# Minibinder design against the putative mRNA interferase YoeB of Leptotrichia trevisanii

Target sequence: MNINWNNKAWKEYVEWQSKDKKIVKKINEIIKDIQRNGNEGLNKSETLRHGLSGYWSRRITDRHRFIYKLTENEIVIIACANHYK

Starting binder: HNFTKKLLKAIEKMRKIIKRIYIALKNEDLEATLKAAEDFSDVLEDNPDFDKDFLSEQFGDAKTIMVAVEMGKWDSARGYFKDLVEYFEDYVAN

Modelled complex:
Amino acid sequence: MNINWNNKAWKEYVEWQSKDKKIVKKINEIIKDIQRNGNEGLNKSETLRHGLSGYWSRRITDRHRFIYKLTENEIVIIACANHYK
Amino acid sequence: HNFTKKLLKAIEKMRKIIKRIYIALKNEDLEATLKAAEDFSDVLEDNPDFDKDFLSEQFGDAKTIMVAVEMGKWDSARGYFKDLVEYFEDYVAN
């Protein structure tokens, strides 16, 4: 399964590398779980509502969400921080 | 809830920001929506003494509003905004 980063999601991920490496580790664990199990193996992932079917959200922490789209061949990462300051 | 003076000030700030988000969504103003949703998240970040479930849901809804408008999904963003406001008003009233 290929990993595709939205430009803003990539920026958020890069910023985590210098800001909090524990969050990076959690994001990496989430990605590995999705690659192994897809949406069916994700105990804490929710499908987005209000006409955003096909998009998913999983907690990184209480404050930060991992938002993604999953196709047969790739994960498209949309966001991995609540917002970046 | 019996809010501290600090949290009451945060609630009033959030009400003003909620009005900004409403106007920005009505106008489909991308930049204004992103800025207002970011400001809302900043108030949450500055006030960790709110209930954890409230903070978690409000952070989630604010971020999803931002993602939705960046995708051009304005009706979706308005749906999440409605959820955000409903929980906010319920939390503040109880």
């Amino acid at each position: 399964m290929n990993i595709n980063w939205n430009n803003k999601a990539w920026k958020e991920y890069v910023e985590w590398q210098s800001k909090d490496k524990k969050i990076v580790k959690k994001i990496n664990e989430i990605i590995k779980d999705i690659q192994r199990n897809g949406n069916e193996g994700l105990n804490k992932s929710e499908t987005l509502r209000h006409g955003l079917s096909g998009y998913w959200s999983r907690r990184i922490t209480d404050r930060h969400r991992f938002i993604y789209k999953l196709t047969e061949n790739e994960i498209v990462i949309i966001a991995c921080a609540n917002h970046y300051k | 809830h019996n809010f501290t003076k600090k949290l009451l000030k945060a609630i009033e700030k959030m009400r003003k920001i909620i009005k900004r988000i409403y106007i920005a969504l009505k106008n489909e103003d991308l930049e204004a929506t992103l800025k207002a949703a970011e400001d809302f998240s900043d108030v949450l970040e500055d006030n960790p003494d709110f209930d954890k479930d409230f903070l978690s849901e409000q952070f989630g809804d604010a971020k999803t509003i931002m993602v939705a408008v960046e995708m051009g999904k304005w009706d979706s963003a308005r749906g999440y905004f409605k959820d955000l406001v409903e929980y906010f008003e319920d939390y503040v009233a109880n």

All structures and binding outcomes here are computer predictions, and none has been measured.

## Contacts around the target's Arg49 and His83

The first mutant combines Met66Leu in binder helix 3 with Tyr80His in helix 4. Met66 grazes target Asn82, while Tyr80 lies against target Arg49 and His50 and hydrogen-bonds to the Arg49 backbone. Compared with the starting design, the initial reference, its predicted binding is worse. His80 keeps the tyrosine's contacts and Leu66 has no steady partner, so the contacts offer little explanation.

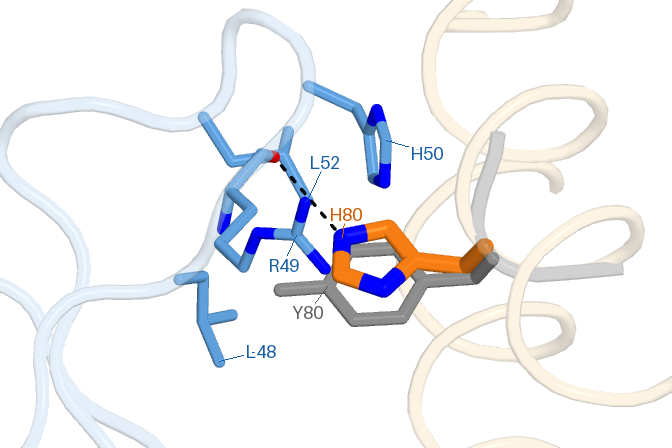
Tyr80His near target Arg49 and His50, with the old side chain gray, the new one orange and target residues blue. The close-ups each come from a single predicted structure, whose polar contacts are dashed; only those that persist from model to model count as bonds in the text.

Glu38Val and Glu57Phe replace acids in helices 2 and 3 that only brush the target, at His83 and at Arg59 and Arg65 respectively. Predicted affinity stands about level with the reference, which stays. Val38 rests on target His83, while Phe57 finds no lasting contact.

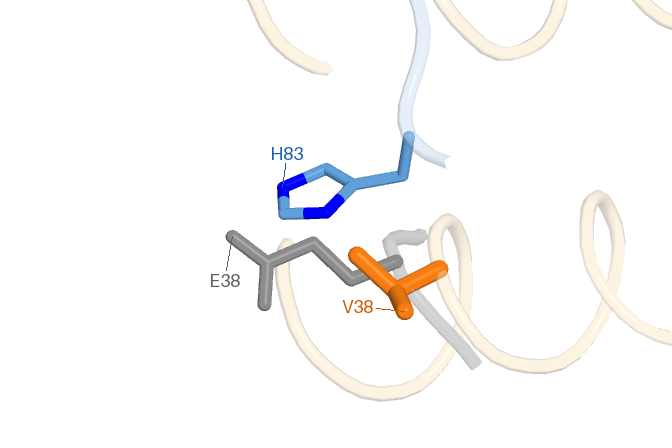
Glu38Val beside target His83.

Glu57Lys and Glu70Lys reverse two charges on helix 3, where Glu70 forms a salt bridge with target Lys8. The computed verdict is unfavorable. That bridge disappears and Lys57 sits near target Arg49. Adding positive charge opposite basic residues probably costs binding, though either change could be responsible.

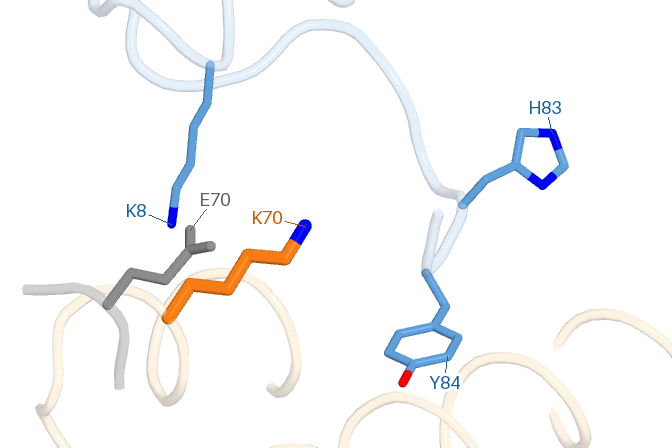
Glu70Lys with target Lys8, His83 and Tyr84.

Ser76Asp and Asp83Tyr alter helix 4. Both original residues hydrogen-bond to target His50, and Asp83 also pairs with target Arg49. The changes seem to hurt predicted binding. Asp76 bonds to the target Ser53 backbone instead, and Tyr83 merely leans on Arg49. Binder Gly79 also loses its bond to His50, suggesting a loosened hold on this loop.

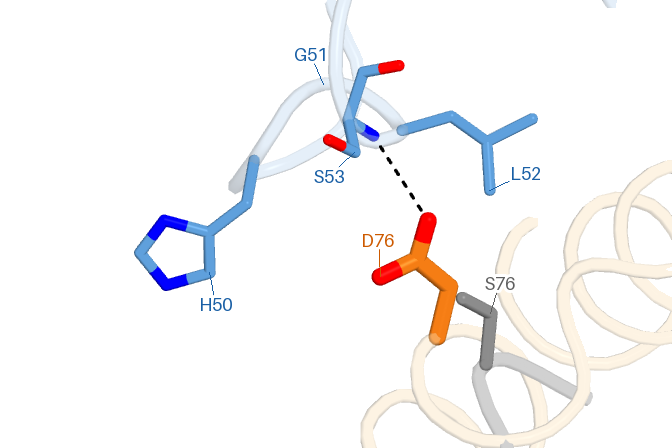
Ser76Asp beside the target loop from His50 to Ser53.

## The patch around the target's Arg63 and Tyr84

Glu38Asp shortens the acid that skims target His83, and Phe59His replaces a helix 3 ring lying on target Arg63. Predicted binding goes up, and this mutant becomes the reference. Asp38 forms a salt bridge with target Arg63, packs against His83 and Tyr84, and bonds to the Tyr84 backbone. His59 touches target Asp62 as well as Arg63, and binder Asp42 gains a bridge to Arg63. The shorter acid appears to fit this basic patch well, but the two changes share the credit.

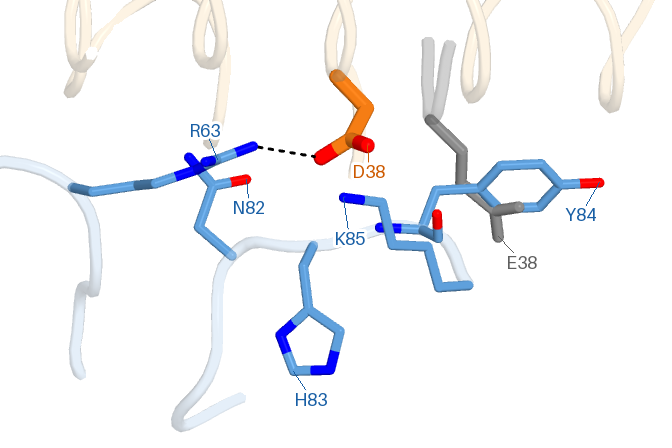
Glu38Asp with target Arg63, His83 and Tyr84.

Glu45Tyr replaces another helix 2 acid paired with target Arg63. This single change impairs modelled binding. The tyrosine hardly reaches the arginine, and binder Asp38 and Ser41 each lose a contact with it. The negative charge likely helps hold this patch together.

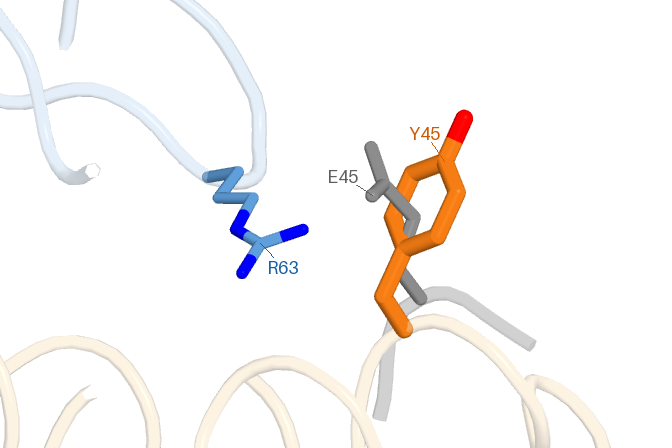
Glu45Tyr near target Arg63.

Leu34Ala trims a helix 2 side chain resting on target Tyr84, while Glu45Asn neutralizes the same Arg63 partner. Predicted binding is judged worse than the reference's. Ala34 makes no steady contact, and Asn45 touches the arginine without a salt bridge. Either loss could account for the result.

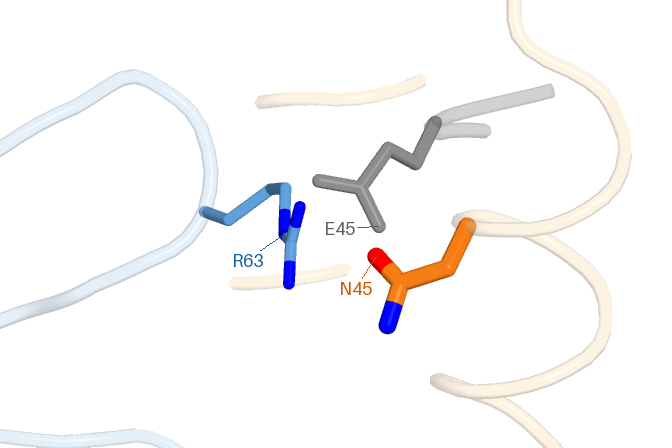
Glu45Asn near target Arg63.

## Side chains facing the target's Tyr84 and Leu52

Leu34Phe and Ala68Tyr install aromatic rings in place of the leucine on target Tyr84 and a helix 3 alanine just within reach of target Leu52. Computed affinity falls far below the reference. The binder docks differently, with Phe34 on target Arg49 and Tyr68 against target Arg65 and Asn82. The original arrangement may lack room for one or both rings.

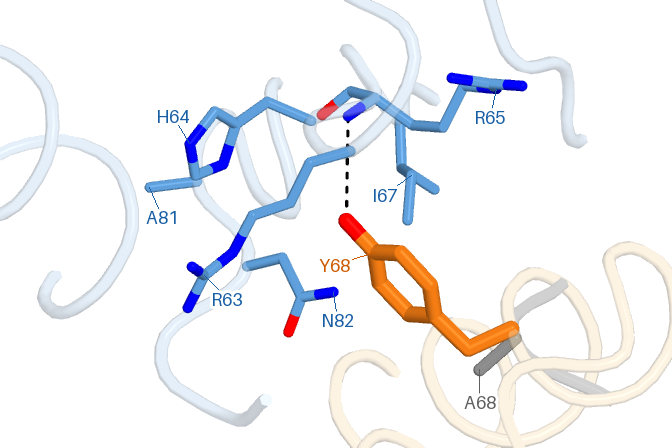
Ala68Tyr with target Arg65 and Asn82, the old binder overlaid on the new pose.

Ala68Met alone extends that lightly touching alanine with a flexible chain. The predicted verdict is unfavorable. Met68 does pack on target Leu52, but binder Thr64 loses target Leu48, and binder Asp83 no longer packs on target His50. Bulk here seems to displace neighboring contacts.

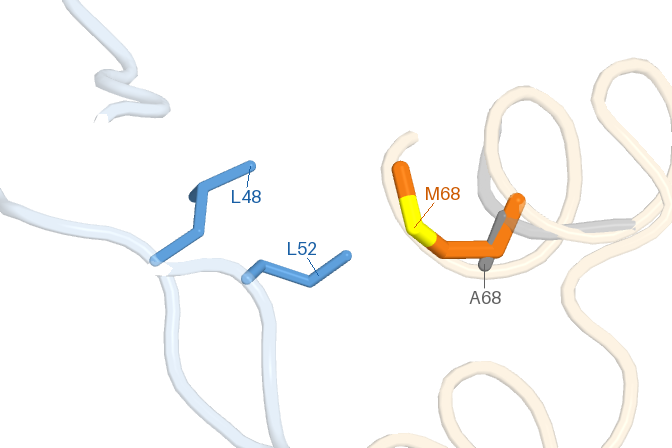
Ala68Met with target Leu48 and Leu52.

Leu34Val shortens the side chain on target Tyr84. The change appears to weaken modelled binding. Valine still reaches the ring, but binder Lys35 loses it, and binder Asp38 and Ser41 each give up a contact with target Arg63. Leucine may be the size that seats helix 2 best.

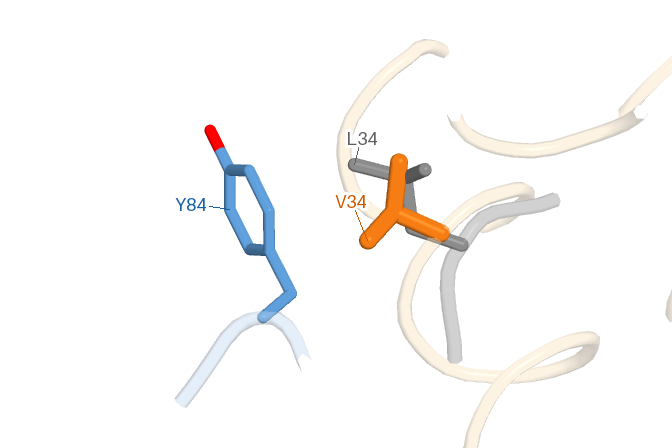
Leu34Val beside target Tyr84.

## Helix 3 and its flanking contacts

Lys63Gln changes a binder residue that lies across target Arg65, Ile67 and Asn82 and hydrogen-bonds to the Ala81 backbone. Predicted binding rises sharply, making this the new reference. Gln63 retains those contacts and adds a bond to the target Arg65 backbone. Binder His59 and Met66 gain contacts with target Asn82 and His83, respectively. An amide can both donate and accept hydrogen bonds, which probably suits this exposed backbone, and it removes a positive charge beside an arginine.

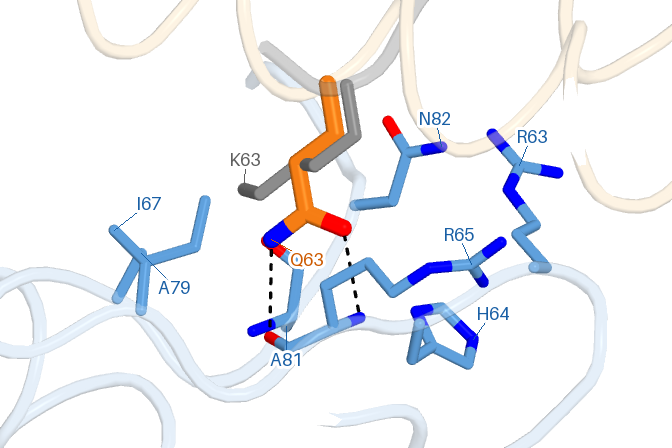
Lys63Gln among target Arg65, Ile67, Ala81 and Asn82.

Glu45Val and Tyr80Arg replace the acid paired with target Arg63 and the ring on target Arg49 and His50. Together they reduce predicted binding. Val45 touches Arg63 without charge pairing, while Arg80 bonds to the target Leu48 backbone but brings its charge close to Arg49. Both plausibly worsen the electrostatic match.

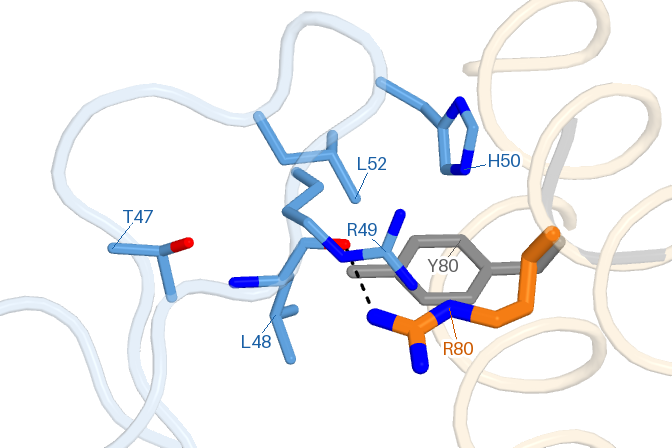
Tyr80Arg with target Leu48, Arg49 and His50.

Ser56Ile and Thr64Val remove two hydroxyls from helix 3. Ser56 hydrogen-bonds to target Arg59 and Arg65, and Thr64 rests on target Leu48. Predicted binding is judged better, and both changes enter the reference. Ile56 packs against target Arg59 and Asp62 while keeping its backbone bond to Arg65, and Val64 stays on Leu48. Nonpolar packing seems to compensate for the lost side-chain bonds, although neither change is tested alone.

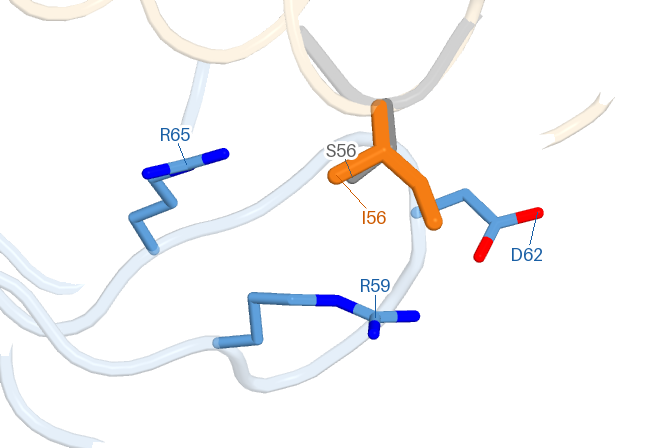
Ser56Ile with target Arg59, Asp62 and Arg65.

Gln63Leu replaces the amide bonded to the backbone of target Arg65 and Ala81, and Glu70Asp shortens the acid paired with target Lys8. Modelled affinity stands far below the reference. Leu63 preserves the packing but cannot make either hydrogen bond, and Asp70 scarcely reaches the lysine. Losing both polar anchors likely explains the large drop.

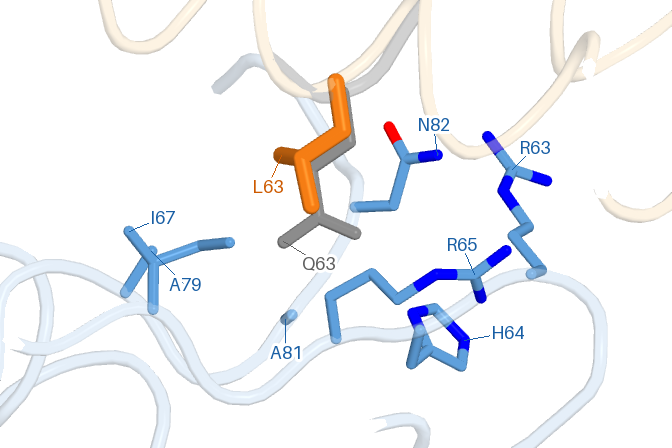
Gln63Leu among target Arg65, Ile67, Ala81 and Asn82.

## The target's Glu46 to Leu52 loop and nearby strands

Gly60Glu adds an acid where helix 3 grazes target Arg65, and Asp83Glu lengthens the one bound to target Arg49 and His50. The computed verdict is roughly neutral, so neither is kept. Glu83 maintains both interactions. Glu60 bonds to target Ser57 and packs on Arg65, but its closeness to target Glu46 may offset those gains.

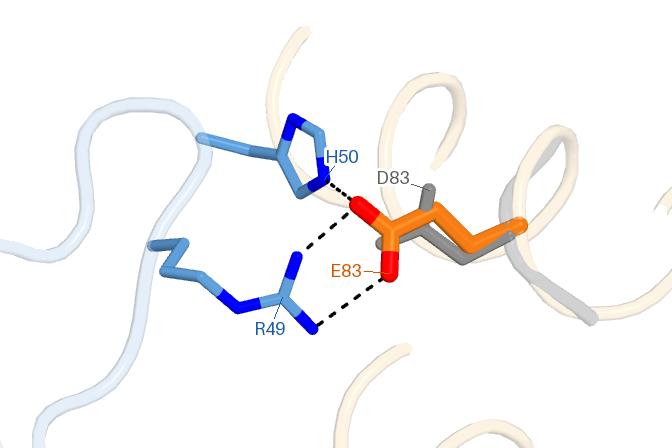
Asp83Glu with target Arg49 and His50.

Val64Pro changes the helix 3 residue resting on target Leu48. It hurts predicted binding severely. Pro64 has no steady target contact, and even binder Asp38, on helix 2, loses contacts with target His83 and Tyr84. Proline lacks the backbone NH a helix needs, so distortion is a likely cause.

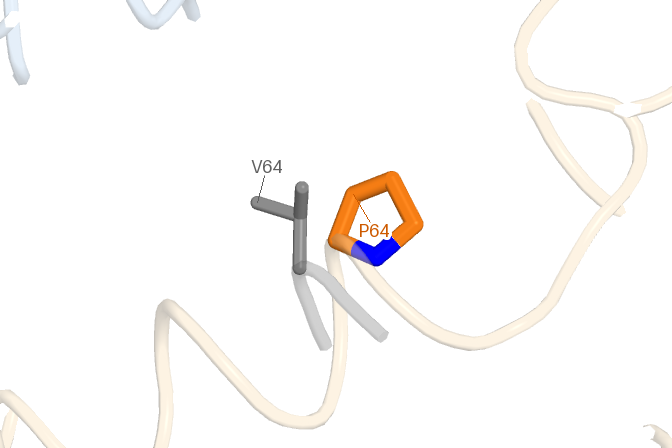
Val64Pro, with the old binder overlaid on the new pose and no target residue near enough to draw.

Gln63Ile is paired with Asp83Glu, replacing the amide bonded to target Arg65 and Ala81 and the acid on target Arg49 and His50. Predicted binding goes down. Glu83 again keeps its partners, whereas Ile63 packs without either backbone bond. Since the earlier Glu83 mutant holds level, the missing amide is the likelier cause.

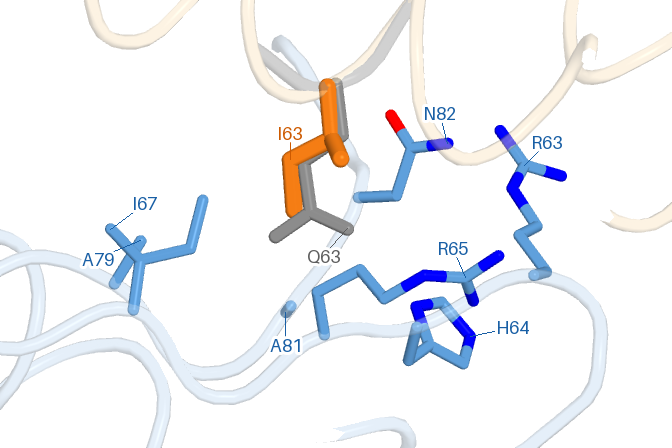
Gln63Ile among target Arg65, Ile67, Ala81 and Asn82.

Lys73Glu reverses the charge of a binder loop residue lying on target Leu52. It leaves modelled binding about the same and is not kept. Glu73 rests on the same leucine, suggesting that this contact depends little on charge.

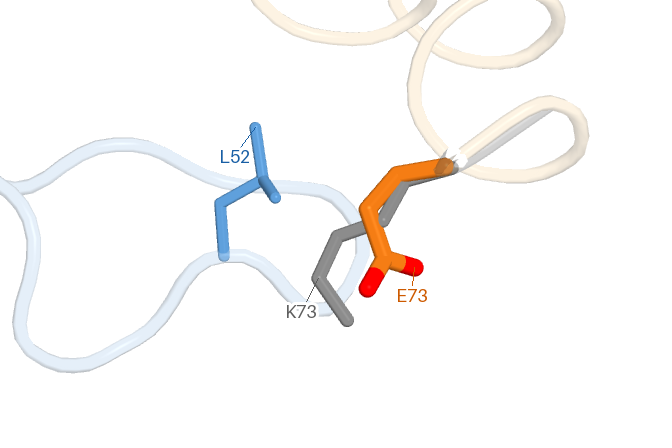
Lys73Glu beside target Leu52.

## What the target favors

The best design carries Glu38Asp, Ser56Ile, Phe59His, Lys63Gln and Thr64Val. It is predicted to bind far better than the start, with a confidently modelled interface.

Final binder: HNFTKKLLKAIEKMRKIIKRIYIALKNEDLEATLKAADDFSDVLEDNPDFDKDFLIEQHGDAQVIMVAVEMGKWDSARGYFKDLVEYFEDYVAN

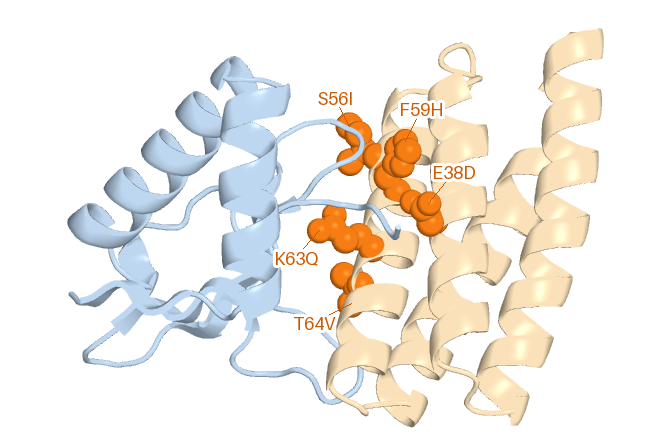
The final complex, with the target pale blue, the binder pale orange and side chains that differ from the start as orange spheres.

The predictions favor glutamine at binder position 63, bonding to the backbone of target Arg65 and Ala81, as the clearest single gain. Around it, they favor nonpolar Ile56 and Val64 against target Arg59 and Leu48, and His59 against target Asp62 and Arg63, though these arrive in paired changes.

Acids suit the target's basic residues: binder Asp38, Asp42 and Glu45 meet Arg63, Glu70 reaches Lys8, and aspartate or glutamate at 83 serves Arg49 and His50. Binder Leu34 on target Tyr84 and Tyr80 on target Arg49 and His50 outperform every mutant that replaces them, while position 73 accepts either charge.

The predictions argue against neutralizing binder Glu45, placing positive charges near target Arg49 or Lys8, putting a purely nonpolar side chain at 63, enlarging Ala68, or introducing proline at 64 in helix 3.